# Substitutions in a minibinder against a DUF1934 protein

The target is a DUF1934 domain-containing protein from Anaerovibrio.

Target sequence: MGLEGNMIKIMVSTTGHQRGSDGIVEKVDHQTEGQYYCRNGKHYIKYCDDSLTKDDSVRTTLKTDGGDFFVFRRGAVDTDMRFSLGKTTSTLYRTPYSIMEIKISTKRLAIDIGEATGQVDLCYDMAVNDTLVGEYELQIKIIPSACKQAASPGAPR

Starting binder sequence: MRRRPLRFRFYFEFFYFEFDVPVDDDDDDEGKLIKEFYEFFKAYLKKNGRFNPRAFKRAFEEYLRRR

Predicted complex (target, then binder):
């Protein structure tokens, strides 16, 4: 069967810490339902985030093949972030009201994604318009959802 | 006397900023608030050349009180 694998309902859990230039650490915990599929050895994780307004949702796709880690955002934010260990990458962060340049310096990246289960651990610095905004540590964990819609779209061809 | 402020969250990547925003019957458009956040954030970074989250939060809340 040549399907890219059916979409699997998952829970996406993000935990993390932010350290600003003053050394203060902020914690983040976020959970949402999402979808997982695997195609040609690449893992895709898709979910929607709440935004400040109901009309400004953000659709997020996480992508990896075990090497680099990608975050694509569309909607209230358009951006294509690439996390590549030991490298500084840049992207534009587009909103209806502003465009900023984001530079990401990836200091640690560990990817352990199996079929619909696993985690990504990453540590990076982020600069906005060449000003360091903070140091970030994130763990993104996925697990299959026990409570979800029965129907799920097949992979389109 | 000031009215009780509303609390808003502005998401930036995996994190958020939370602010007390004064209530105003004729100008509380969330789109305007989001635009003001991004404009203020960029100007703050350019002026200061560094980012302190608590100092930024206080500065933006003060800006909102004065506009």
């Amino acid at each position: 069967m040549g399907l890219e694998g059916n979409m699997i309902k998952i829970m996406v859990s993000t935990t993390g810490h932010q350290r600003g230039s003053d050394g203060i650490v902020e914690k983040v915990d976020h959970q949402t339902e999402g979808q997982y599929y695997c195609r040609n050895g690449k893992h895709y994780i898709k979910y929607c985030d709440d935004s400040l307004t109901k009309d400004d949702s953000v659709r997020t796709t996480l992508k990896t093949d075990g090497g680099d880690f990608f975050v694509f955002r569309r909607g209230a934010v358009d951006t294509d972030m690439r996390f590549s260990l030991g490298k500084t990458t840049s992207t534009l962060y587009r909103t209806p009201y502003s465009i900023m340049e984001i530079k990401i310096s990836t200091k640690r990246l560990a990817i352990d994604i199996g079929e619909a289960t696993g985690q990504v651990d990453l540590c990076y610095d982020m600069a906005v318009n060449d000003t360091l905004v903070g140091e970030y540590e994130l763990q993104i964990k996925i697990i299959p959802s026990a409570c979800k819609q029965a129907a799920s779209p097949g992979a389109p061809r | 006397m000031r009215r009780r402020p509303l609390r808003f969250r502005f998401y930036f990547e995996f994190f958020y900023f939370e602010f007390d925003v004064p209530v105003d019957d004729d100008d509380d458009d969330e789109g305007k608030l989001i635009k003001e956040f991004y404009e203020f954030f960029k100007a703050y970074l350019k002026k200061n050349g560094r980012f302190n989250p608590r100092a930024f939060k206080r500065a933006f809340e003060e800006y909102l009180r004065r506009r």

All structures and binding outcomes described here are computed, not measured.

## E to D at position 30, Y to F at position 38, R to G at position 50

These binder substitutions are predicted to be tolerated, with no clear gain, so the starting design stays. In the binder's first helix, D30 keeps the contact with target T53, while F38 still lies against target T95, S98 and M100 and adds Y93. The lost hydroxyl appears dispensable here. Binder loop position 50 only grazes the target with either residue.

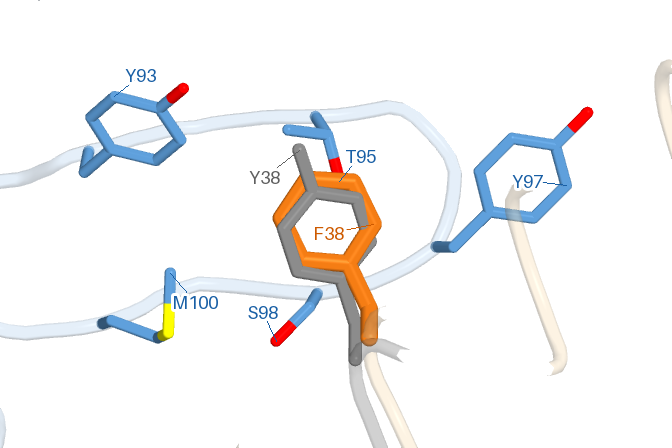
Y to F at position 38 near target Y93, T95, S98 and M100, with the old side chain gray, the new one orange and target residues blue. Here and below, any dashes link polar atoms that lie close in one sampled model; the text counts only contacts that most of the models share.

## F to M at position 8, F to H at position 41, R to K at positions 50 and 54

The predicted effect is strongly negative, and the mutant is dropped. It cannot be placed reliably on the target. Previously, the binder's helical residues F41 and R54 rested on target M100 and I24, respectively, while F8 and R50 were peripheral. A polar histidine may suit the methionine poorly, but no substitution is isolated.

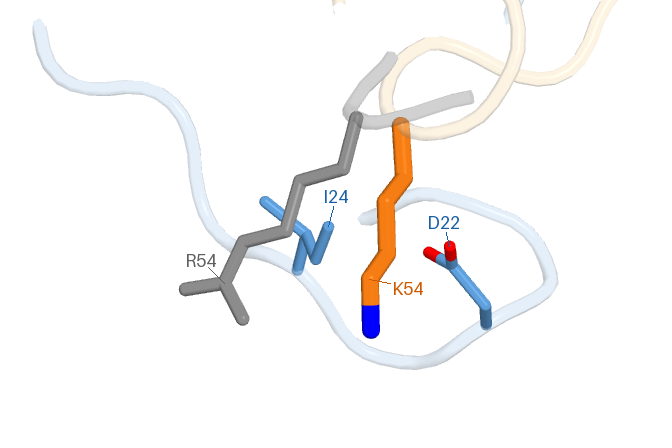
R to K at position 54, with target D22 and I24.

## E to F at position 13, F to M at positions 14 and 41, G to D at position 49

This mutant is expected to be a weaker binder and is set aside. Its binding geometry is uncertain. It gives up binder E13's salt bridge to target R73, along with the rings that met target L138 and I140 (binder F14) and M100 (binder F41). Any of these losses could contribute.

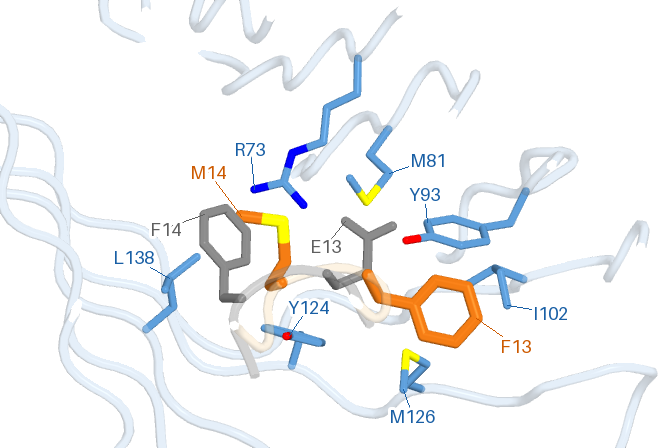
E to F at position 13 and F to M at position 14, with target R73, M81, Y93 and L138.

## L to F at position 45

Alone, this substitution is predicted to be severely damaging, and leucine stays. From the first helix, binder L45 fits against target V128, T131 and V133, whereas the mutant finds no dependable placement. Both residues are hydrophobic, so the ring's size or shape is the likely difficulty.

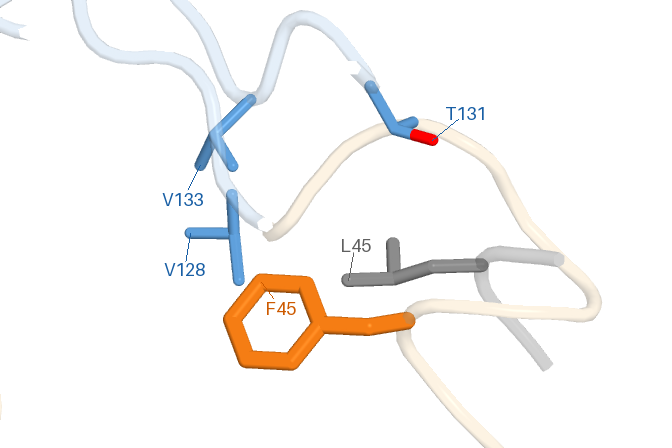
L to F at position 45, with target V128, T131 and V133.

## R to I at position 9, K to I at position 35, L to R at position 45, R to E at position 50

The mutant comes out far behind in the prediction and is discarded. No trustworthy complex emerges. A long, charged arginine plausibly suits the largely nonpolar site of binder L45 poorly, although the other substitutions, including one at binder K35 beside target Y97, may share responsibility.

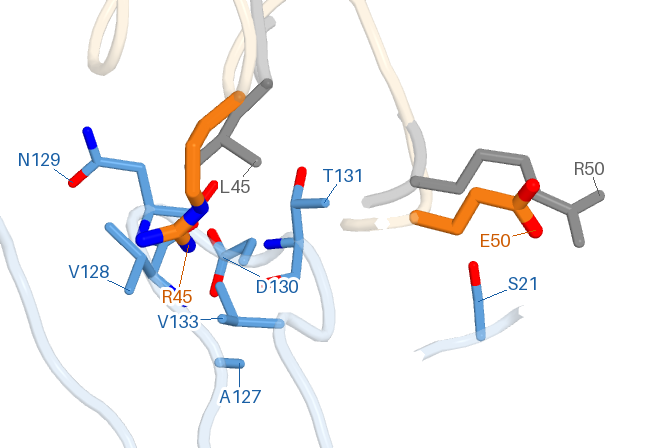
L to R at position 45 and R to E at position 50, laid onto the earlier design's pose, with target S21, V128, T131 and V133.

## E to G at position 13

The predicted effect is positive, making this the best design so far. Binder E13, in the loop between the two strands, formed a salt bridge with target R73 and touched M81, Y93 and M126. Glycine instead hydrogen-bonds to R73 through its backbone. Nearby, binder Y11 gains a backbone hydrogen bond to target Y93, and binder F14 reaches target L62. Removing the side chain may let the hairpin settle into a fit worth more than the salt bridge.

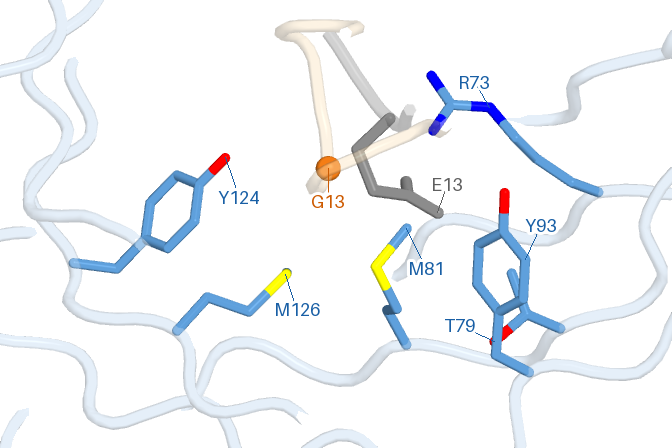
E to G at position 13, with target R73, M81, Y93 and M126.

## K to E at position 42

This charge reversal in the first helix is expected to give a weaker binder and is not kept. Like lysine, glutamate hydrogen-bonds to target S98 and touches M100, so local contacts do not explain the result. Elsewhere, binder F14 loses contact with target L122 and its backbone hydrogen bond to Y124.

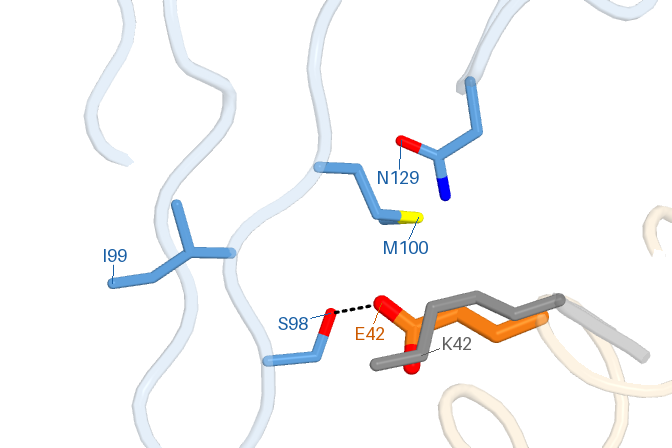
K to E at position 42, with target S98, M100 and N129.

## F to I at position 15, I to K at position 34, R to G at position 50, N to S at position 52

Together these come out ahead in the prediction, and all enter the best design so far. Helical binder K34 still lies against target Y97 and adds a salt bridge to D56, which isoleucine could not make. In the second strand, binder I15 covers less than phenylalanine did but retains target V28, Y136 and L138. Binder S52 preserves the hydrogen bond to target D22, and G50 remains peripheral. The new charge pair may help, but its share is unknown.

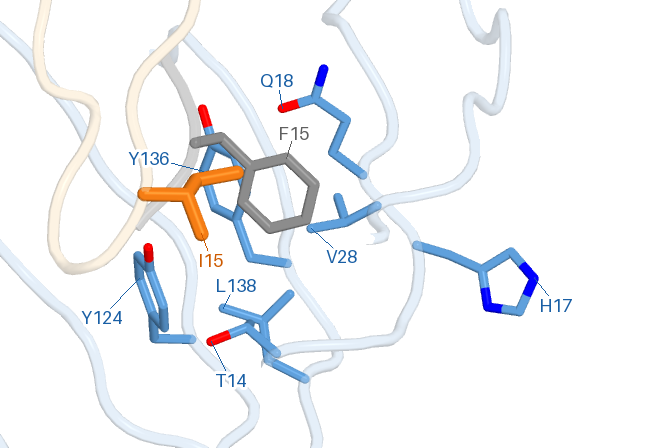
F to I at position 15, with target Q18, V28, Y136 and L138.

## F to S at position 14, G to A at position 31, Y to L at position 38

A much weaker binder is expected, with no reliable position on the target, and the mutant is rejected. Binder F14 had occupied a largely hydrophobic pocket of target T14, L62, F69, L138 and I140, which serine is probably too small and polar to fill. Binder Y38 also loses the ring that lay against target Y97 and M100, so the cause may be shared.

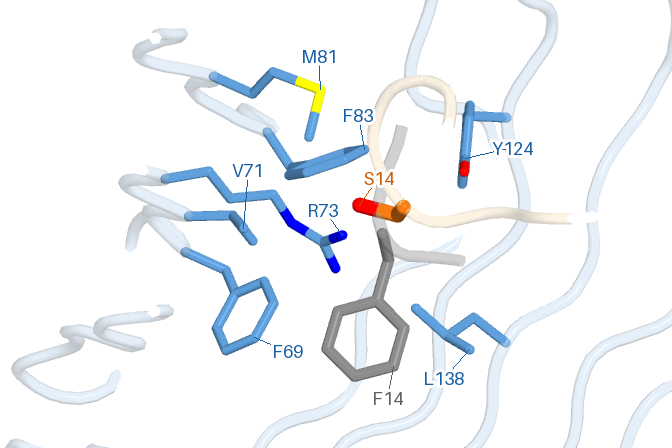
F to S at position 14, with target F69, Y124 and L138.

## Y to H at position 11, L to V at position 45, F to L at position 51, S to T at position 52

The combination is predicted to be damaging and is not adopted. The binder shifts on the target. In its first strand, H11 lacks tyrosine's hydrogen bond to target D49 and its contacts with V58, R73 and V77. The shorter binder V45 misses target V128. In the binder's loop, L51 loses the backbone bonds to target S21, and T52 trades target D22 for E26. Several anchors thus change at once.

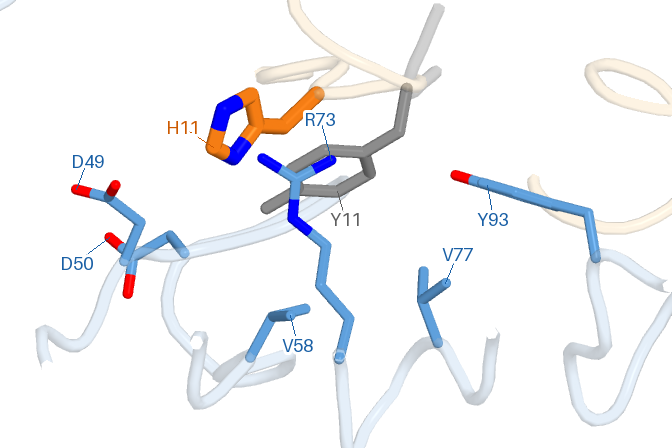
Y to H at position 11, with target D49, V58, R73, V77 and Y93.

## F to L at position 12, Y to L at position 16, A to K at position 55

These substitutions are predicted to be advantageous and are carried forward in the best design so far. In the binder's second helix, A55 made no steady contact, whereas K55 forms a salt bridge with target D22 and leans on I24. On the binder's strands, L12 keeps target Y124 and Y136 while releasing M126 and V133, and L16 stays against target D49. Reaching another acidic residue is a plausible, though unisolated, source of the gain.

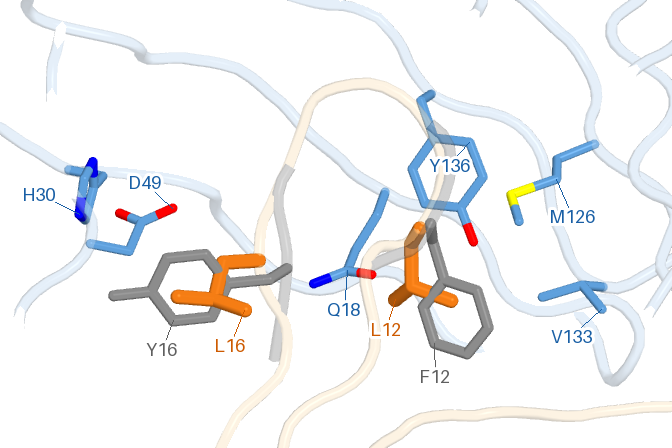
F to L at position 12 and Y to L at position 16, with target D49, M126, V133 and Y136.

## F to I at position 10, F to D at position 14, Y to F at position 38

This mutant falls behind in the prediction and is not retained. Binder F10, in the first strand, covered target Y93, M100 and V128, but isoleucine only brushes the first two. Binder D14 hydrogen-bonds to target T14 yet loses L62, F69 and L138, and binder F38 loses target T95. Reduced hydrophobic burial is a likely explanation.

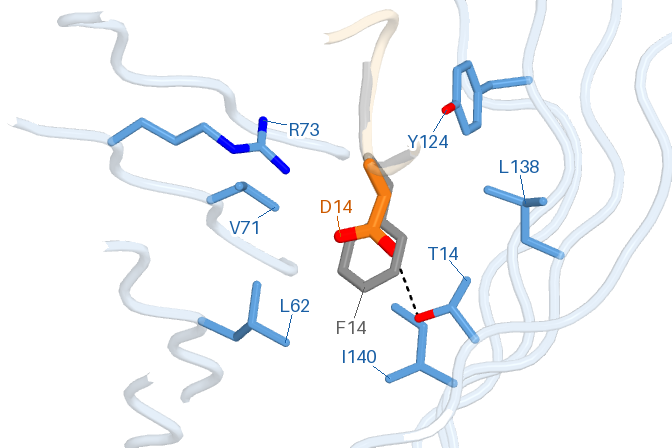
F to D at position 14, with target T14, L62, L138 and I140.

## Y to N at position 11, L to M at position 12, L to S at position 45, K to R at position 55

The predicted effect is sharply negative, so none is kept. Binder N11 preserves the hydrogen bonds to target D49 and Y93 but none of the ring's packing, and binder S45 scarcely reaches target T131 and V133. Binder M12 moves toward target Y93, I102 and M126, while R55 keeps the salt bridge to target D22. Polar contacts apparently cannot make up for the lost nonpolar surface.

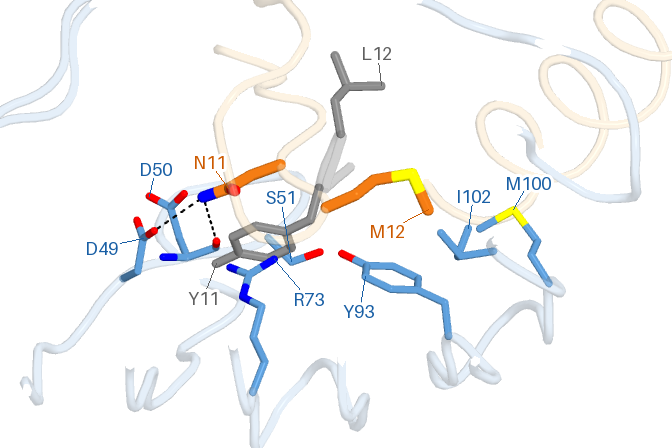
Y to N at position 11 and L to M at position 12, with target D49, R73, Y93 and I102.

## P to I at position 5

The prediction is essentially unchanged, and proline stays. This position in the binder's first strand had no steady target contact, and isoleucine merely skims target L52, probably burying too little to matter.

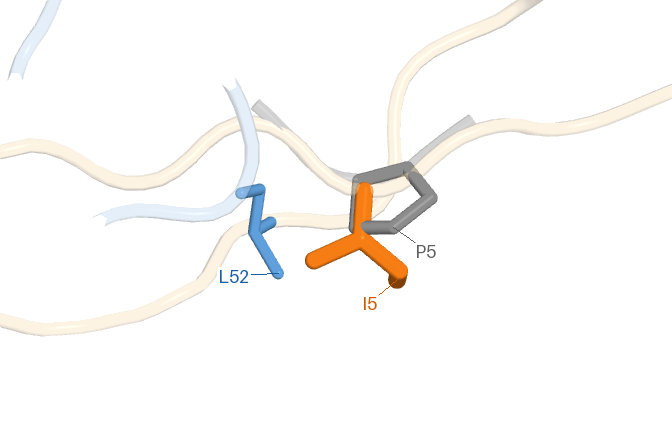
P to I at position 5, with target L52.

## F to L at position 10

The leucine mutant is expected to be a weaker binder and is passed over. Binder L10 has only a glancing contact with target Y93 and loses M100 and V128. Since isoleucine also falls short of this patch, the reach and breadth of the ring appear to matter.

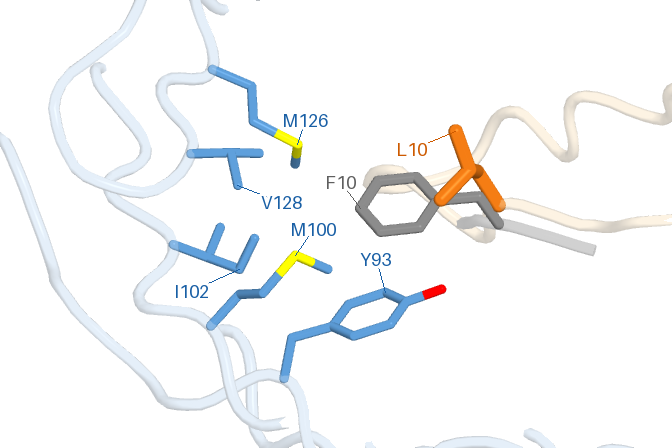
F to L at position 10, with target Y93, M100 and V128.

## F to I at position 10, F to D at position 14, K to Y at position 34, K to R at position 35

This set is predicted to be damaging and is left out. Binder I10 again makes little contact. Binder D14 now forms a salt bridge with target R73 but abandons the pocket's hydrophobic contacts. Binder Y34 and R35 both still touch target Y97, though the salt bridge to D56 disappears. The new charge pair seems insufficient to offset these losses.

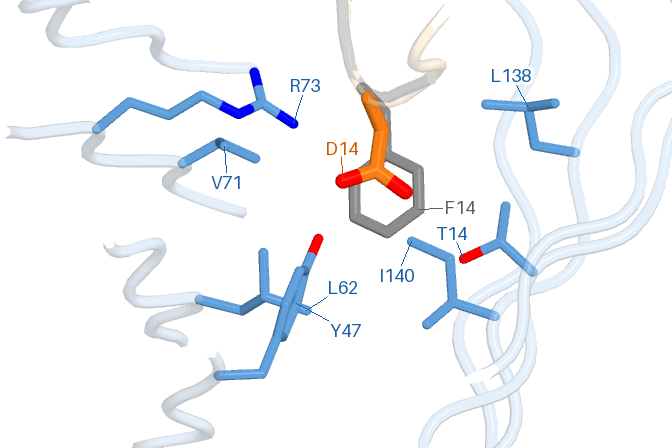
F to D at position 14, with target L62, R73, L138 and I140.

## What the target favors

The best design overall has a confidently modelled interface and is expected to be a much stronger binder than the start. It carries the substitutions to L12, G13, I15, L16, K34, G50, S52 and K55.

Final binder sequence: MRRRPLRFRFYLGFILFEFDVPVDDDDDDEGKLKKEFYEFFKAYLKKNGGFSPRKFKRAFEEYLRRR

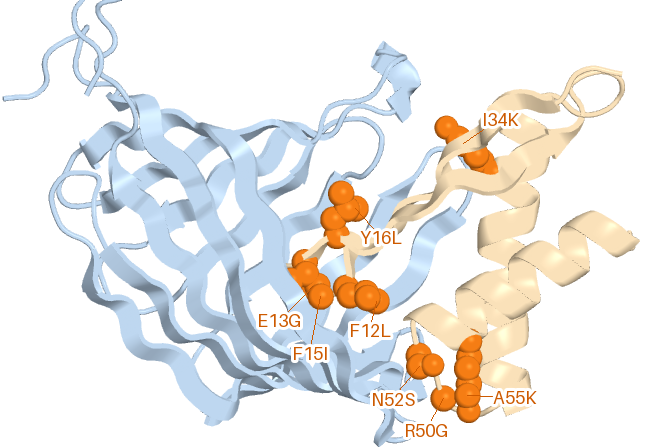
The whole final complex, with the target pale blue, the binder pale orange and side chains that differ from the start as orange spheres.

The predictions favor a binder hairpin that combines backbone hydrogen bonds with aromatic anchors: F10 against target Y93, M100 and V128, Y11 beside target D49, V58 and V77, and F14 in the pocket of target L62, F69, L138 and I140. Glycine is preferred to glutamate at binder position 13, and aliphatic residues suffice at 12, 15 and 16.

Along the binder's first helix, the favored arrangement places rings at 38 and 41 against target M100, lysine at 42 by target S98, and leucine at 45 against target V128, T131 and V133. Binder F51 and S52 hold the target's S21 and D22, while lysines at 34 and 55 pair with target D56 and D22.

The predictions disfavor leucine at binder position 10, glutamate at 42 and phenylalanine at 45, each tested alone. Evidence from combined substitutions also argues against small or polar replacements at 11, 14 and 45, even when they keep hydrogen bonds or add a salt bridge.